Scientist: The target is glutathione transferase from Tylenchina: MPTSYKLTYFDVRALGETARLLFHYAGVQFEDNRITHEQWAALKPTMPFGQVPVLQVDGHTIPQSFAIYRFLANEFGLAGKTNVEKADLDAIADSFKDFYDEAKNYIYVVCGFREGDADAMYKAHFVPAVEKFFPIYEKVLAESRNGFFVKGGISWVDFYVANSLLTLTNLKADVLDKYPHLKKLKETVHSLPQLKEYVTKRPETKA

The starting nanobody is: DVQLQASGGGSVQAGGSLRLSCVASQNVYDFFSIGWYRQVPGSQRERVALIDIDGIKYAGSVEGRFTISRDNAKNSIYLQMNNLKPEDSAVYYCRAGNFSIYWGQGTQVTVSS

Colleague: All structures and outcomes here are computed predictions rather than measurements, and real binding may differ.

Scientist: Numbering sequentially along each chain, what comes of changing the binder's leucine 50 to phenylalanine, glycine 97 to asparagine and phenylalanine 99 to leucine?

Colleague: A large predicted loss. Originally, Leu50 rests against target Glu115, Gly97 grazes target Cys111 and Gly112, and Phe99 meets target Phe113 and Ala207 while bonding backbone to backbone with Cys111. The variant cannot be placed reliably, and no single change can be blamed.

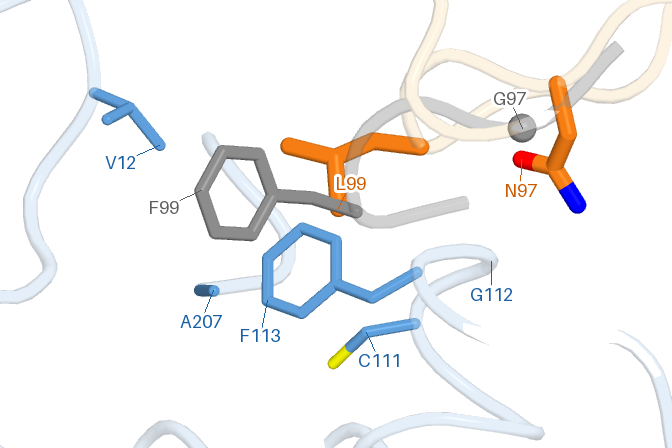
Phenylalanine 99 to leucine and glycine 97 to asparagine near target Cys111, Phe113 and Ala207, with old side chains gray, new ones orange and target residues blue. Only one of the repeated predictions is pictured each time, with dashes for its possible hydrogen bonds; a bond that most other predictions lack is treated as absent in the text.

Scientist: What about leucine 50 to arginine?

Colleague: That is expected to hurt. Arginine lies against target Glu115 as leucine does, but forms no salt bridge. Binder Arg47 already pairs with that glutamate, so another positive charge here may be poorly accommodated.

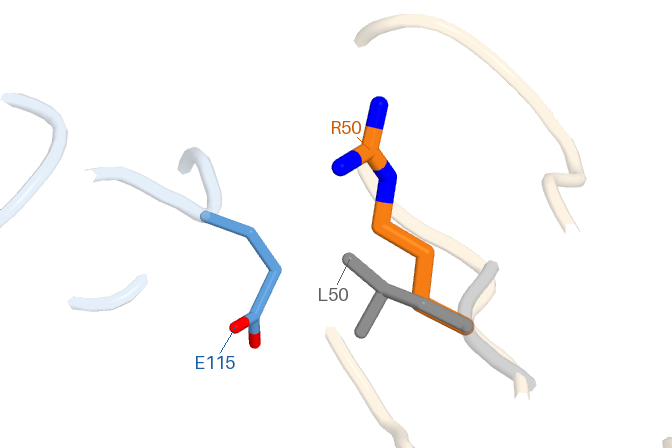
Leucine 50 to arginine beside target Glu115.

Scientist: And aspartate 30 to serine?

Colleague: It is predicted to be neutral, and the parent sequence stays. Either residue touches target His37, suggesting that this contact needs no negative charge.

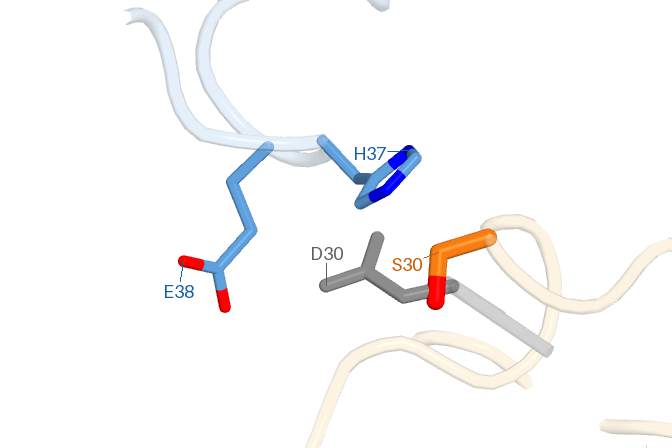
Aspartate 30 to serine near target His37 and Glu38.

Scientist: How does isoleucine 53 to phenylalanine fare?

Colleague: The predicted effect is strongly negative. Ile53, in CDR2, nestles against target Tyr108, Phe113 and Arg114, sharing a backbone hydrogen bond with Phe113. The variant has no dependable placement; perhaps the rigid ring is too large for this spot.

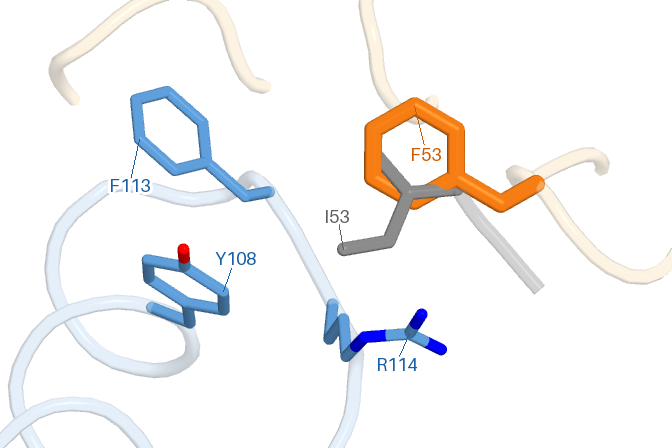
Isoleucine 53 to phenylalanine among target Tyr108, Phe113 and Arg114.

Scientist: Suppose we change aspartate 30 to glycine and serine 100 to glycine?

Colleague: The pair is expected to help, and both enter the parent sequence. Position 30 now only brushes target His37. In CDR3, Ser100 skims target Val110, Cys111 and Lys206, whereas Gly100 makes a backbone hydrogen bond with Cys111. Glycine's flexibility may allow that approach, though neither change is isolated.

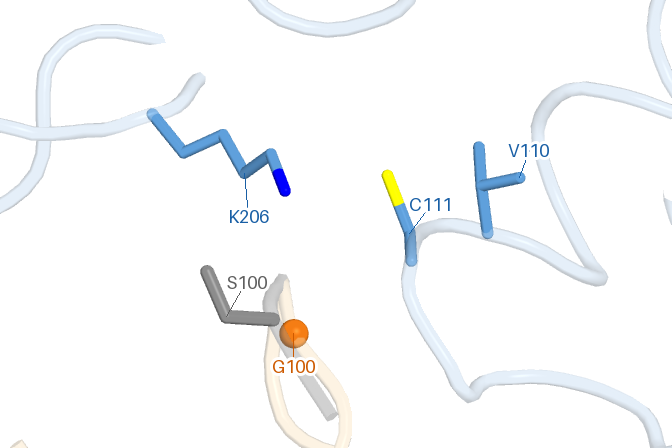
Serine 100 to glycine near target Val110, Cys111 and Lys206.

Scientist: On that background, what does isoleucine 53 to phenylalanine do?

Colleague: Again it is predicted to be highly deleterious. Ile53 has the same target contacts in this parent sequence, and with phenylalanine the binding arrangement again becomes uncertain. The glycines apparently do nothing to accommodate the ring.

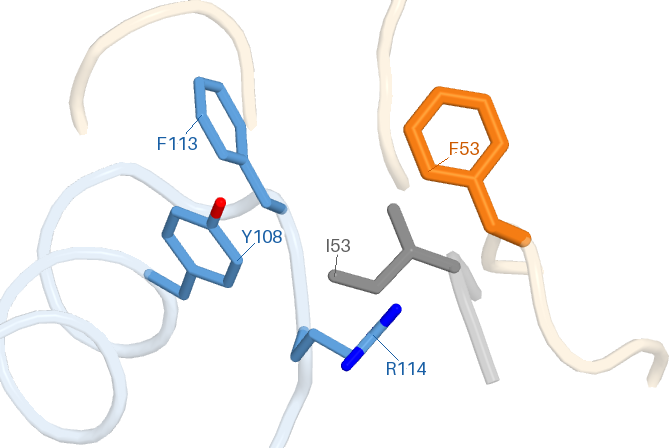
Isoleucine 53 to phenylalanine beside target Tyr108, Phe113 and Arg114.

Scientist: What about asparagine 27 to tyrosine with aspartate 52 to tryptophan?

Colleague: Together they are expected to hurt badly. Asn27 touches target Glu38, while Asp52 lies against target Arg114 and hydrogen bonds to the Glu115 backbone. Bulky rings may disrupt these polar sites, but the variant's own contacts cannot be trusted.

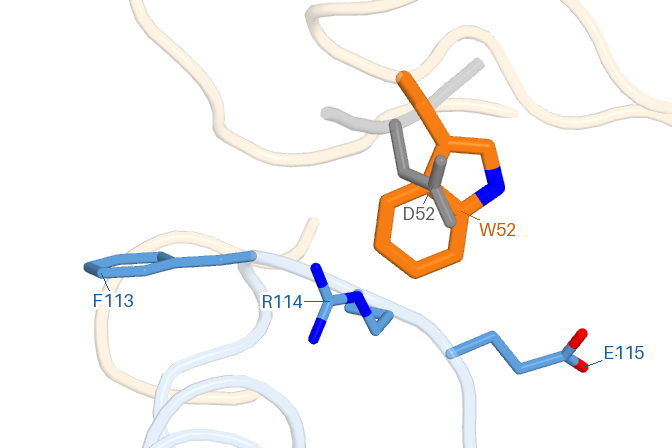
Aspartate 52 to tryptophan, overlaid on the parent sequence's pose, near target Phe113, Arg114 and Glu115.

Scientist: And isoleucine 34 to valine, isoleucine 56 to threonine and isoleucine 101 to tryptophan?

Colleague: A predicted gain, and all three are carried forward. Positions 34 and 56 make no lasting target contact before or after. Ile101 touches target Val110 and Gly112; Trp101 spreads across Gly112, Arg114 and Glu115 and hydrogen bonds to the Val109 backbone. Binder Ser33 gains a bond to the target's Phe113 backbone, and binder Arg95 a salt bridge with Glu115, although binder Asp52 loses its bond there. Tryptophan's broad ring plausibly contributes, but the credit belongs to the set.

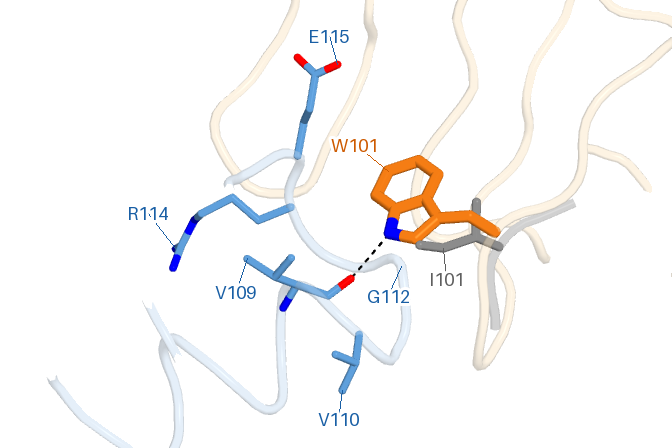
Isoleucine 101 to tryptophan near target Val109, Gly112, Arg114 and Glu115.

Scientist: What follows from phenylalanine 32 to tyrosine and tryptophan 101 to phenylalanine?

Colleague: The predicted effect is sharply negative. Phe32 normally leans on target Phe113, and phenylalanine at 101 lacks the ring NH that tryptophan can offer target Val109. Either change could matter, as no reliable complex emerges.

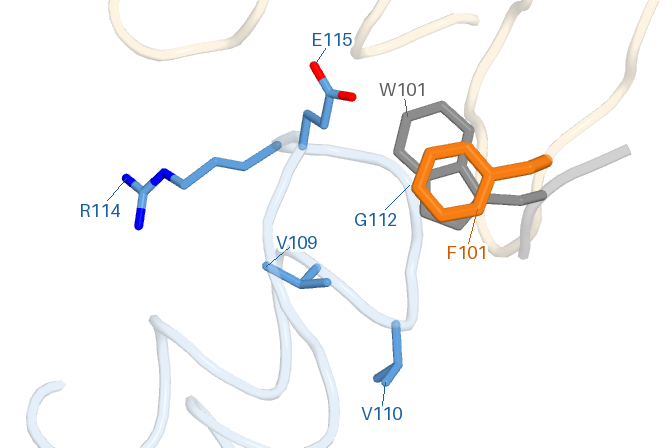
Tryptophan 101 to phenylalanine near target Val109, Gly112 and Arg114.

Scientist: How about serine 33 to phenylalanine?

Colleague: It is predicted to be deleterious. Ser33 hydrogen bonds to the backbone of target Gly112 and Phe113; phenylalanine trades that for contact with Glu115. Binder Leu50 and Asp52 lose their packing and Ile53 its backbone bond, as though the ring pushes CDR2 away.

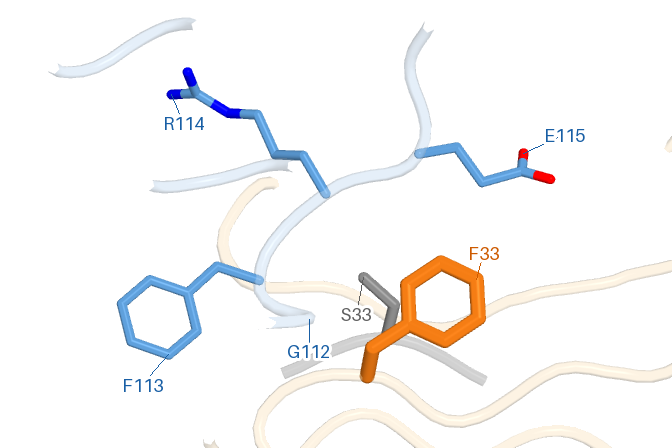
Serine 33 to phenylalanine beside target Gly112, Phe113 and Glu115.

Scientist: And aspartate 52 to glutamate with aspartate 54 to glutamine?

Colleague: That brings a large predicted loss. Both aspartates engage target Arg114, Asp54 through a salt bridge. In the variant the binder shifts: Glu52 meets target His37 and Phe113, Gln54 lightly brushes the region around target Tyr9, and binder Arg47 loses its salt bridge with target Glu115. The aspartates may help set the binder's orientation.

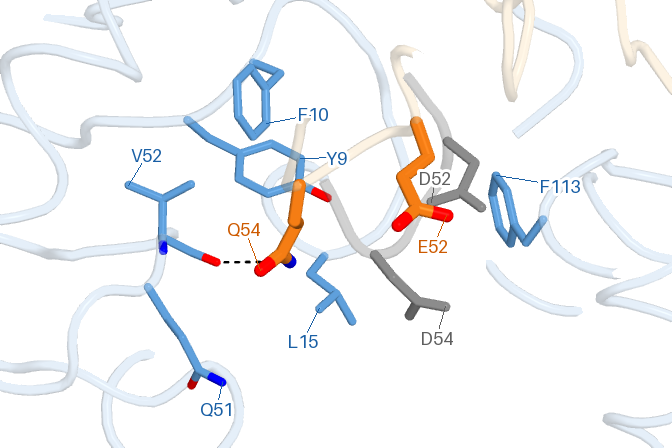
Aspartate 52 to glutamate and aspartate 54 to glutamine, with the old binder overlaid on the new pose, near target Tyr9, Phe10 and Phe113.

Scientist: What does tryptophan 101 to tyrosine do?

Colleague: It is expected to hurt greatly. Tyrosine still bonds to the target's Val109 backbone and adds a bond to that of Arg114, but no longer lies across Arg114 and Glu115. Binder Ser33 also loses its bond to target Phe113. Tryptophan's shape therefore seems to matter beyond hydrogen bonding.

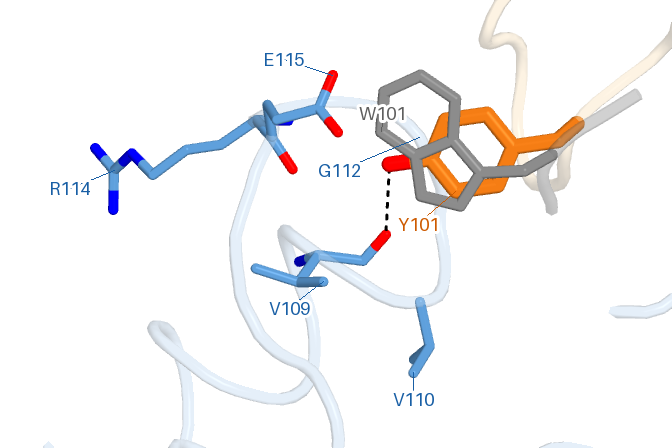
Tryptophan 101 to tyrosine near target Val109, Arg114 and Glu115.

Scientist: What of phenylalanine 99 to leucine with glycine 100 to aspartate?

Colleague: The predicted effect is negative. Leu99 keeps the contacts with target Cys111 and Ala207 but loses Val12. Asp100 forms a salt bridge with target Lys206 and gives up the backbone bond with Cys111. The new charge pair apparently cannot offset those losses.

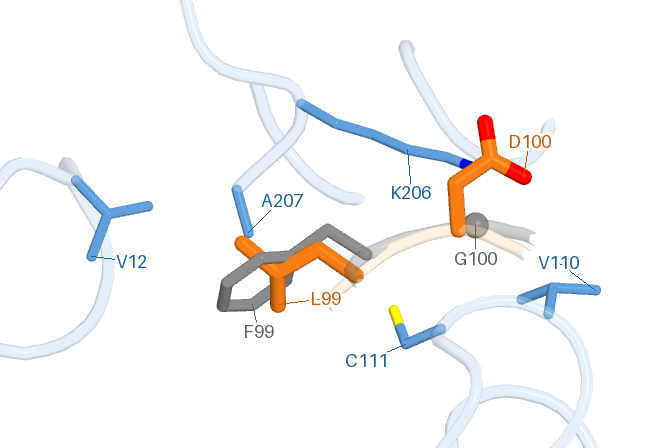
Phenylalanine 99 to leucine and glycine 100 to aspartate near target Val12, Cys111 and Lys206.

Scientist: And glycine 30 to histidine, isoleucine 53 to glutamate and phenylalanine 99 to methionine?

Colleague: This variant is predicted to be severely deleterious. It replaces residues near target His37, Phe113 and Ala207 respectively, and its position on the target is unresolved. A charge in Ile53's largely nonpolar niche is one possible cause, but the changes cannot be separated.

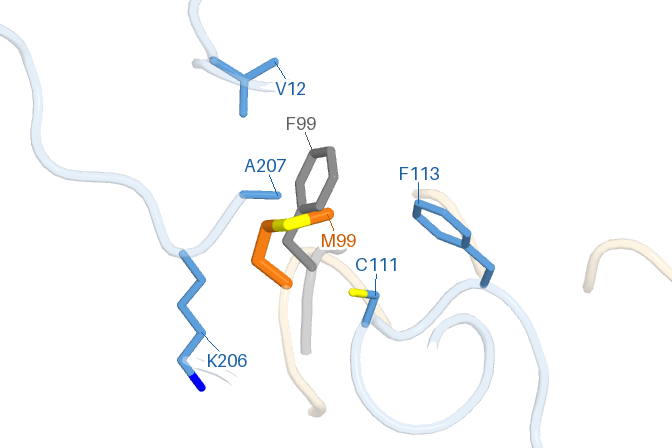
Phenylalanine 99 to methionine near target Val12, Cys111 and Ala207.

Scientist: How does asparagine 98 to isoleucine fare?

Colleague: It is predicted to be beneficial and joins the parent sequence. Asn98 grazes target Cys111 and Gly112, and Ile98 only Cys111, so its own contacts do not explain the gain. Elsewhere, binder Tyr29, Phe32 and Asp54 settle against target Val12, Gly112 and Arg114 respectively, while binder Tyr37 loses its packing against target Glu115.

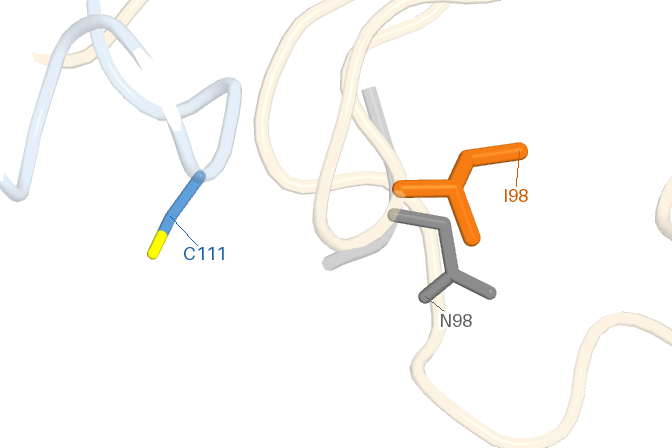
Asparagine 98 to isoleucine beside target Cys111.

Scientist: What about tyrosine 29 to leucine with isoleucine 53 to valine?

Colleague: A predicted loss. Tyr29 touches target Val12 and Thr205 and hydrogen bonds with His37 and Lys206; Leu29 merely rests against His37. Val53 keeps isoleucine's contacts, but binder Ser33 loses hydrogen bonds to the target backbone. This points toward position 29 without clearing valine.

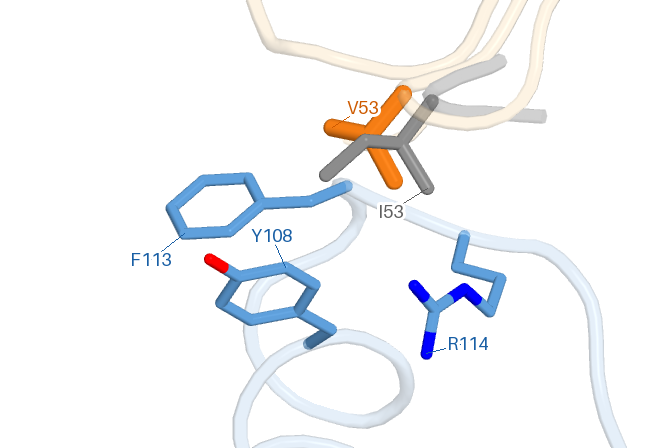
Isoleucine 53 to valine among target Tyr108, Phe113 and Arg114.

Scientist: Which design is best overall?

Colleague: The one carrying Gly30, Val34, Thr56, Ile98, Gly100 and Trp101, a large predicted gain over the start: DVQLQASGGGSVQAGGSLRLSCVASQNVYGFFSVGWYRQVPGSQRERVALIDIDGTKYAGSVEGRFTISRDNAKNSIYLQMNNLKPEDSAVYYCRAGIFGWYWGQGTQVTVSS

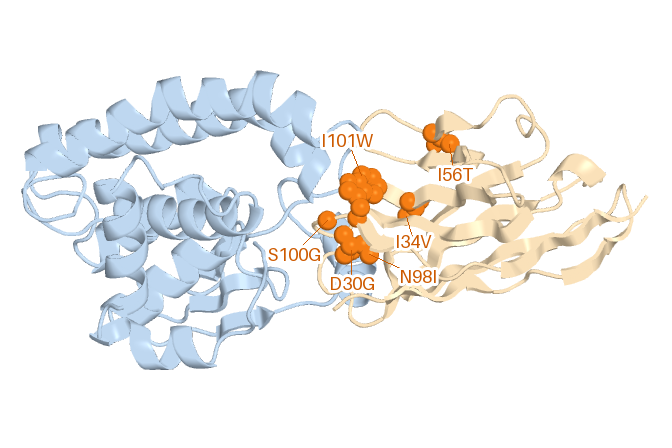
The whole final complex, with the target pale blue, the binder pale orange and side chains that differ from the start as orange spheres.

Scientist: So what does this target want from a binder?

Colleague: The predictions favor a close fit along target Tyr108 to Glu115, with hydrogen bonds to its backbone. On the binder, that means small residues at 33 and 100, serine and glycine, with tryptophan at 101 and isoleucine at 53. Isoleucine is also preferred to asparagine at 98. The best design keeps aromatic Tyr29, Phe32 and Phe99 for packing, Asp52 and Asp54 facing target Arg114, and Arg47 and Arg95 paired with target Glu115, though none of these is changed alone.

The predictions disfavor phenylalanine at binder positions 33 or 53, arginine at 50, a smaller ring at 101, and replacing both aspartates at 52 and 54.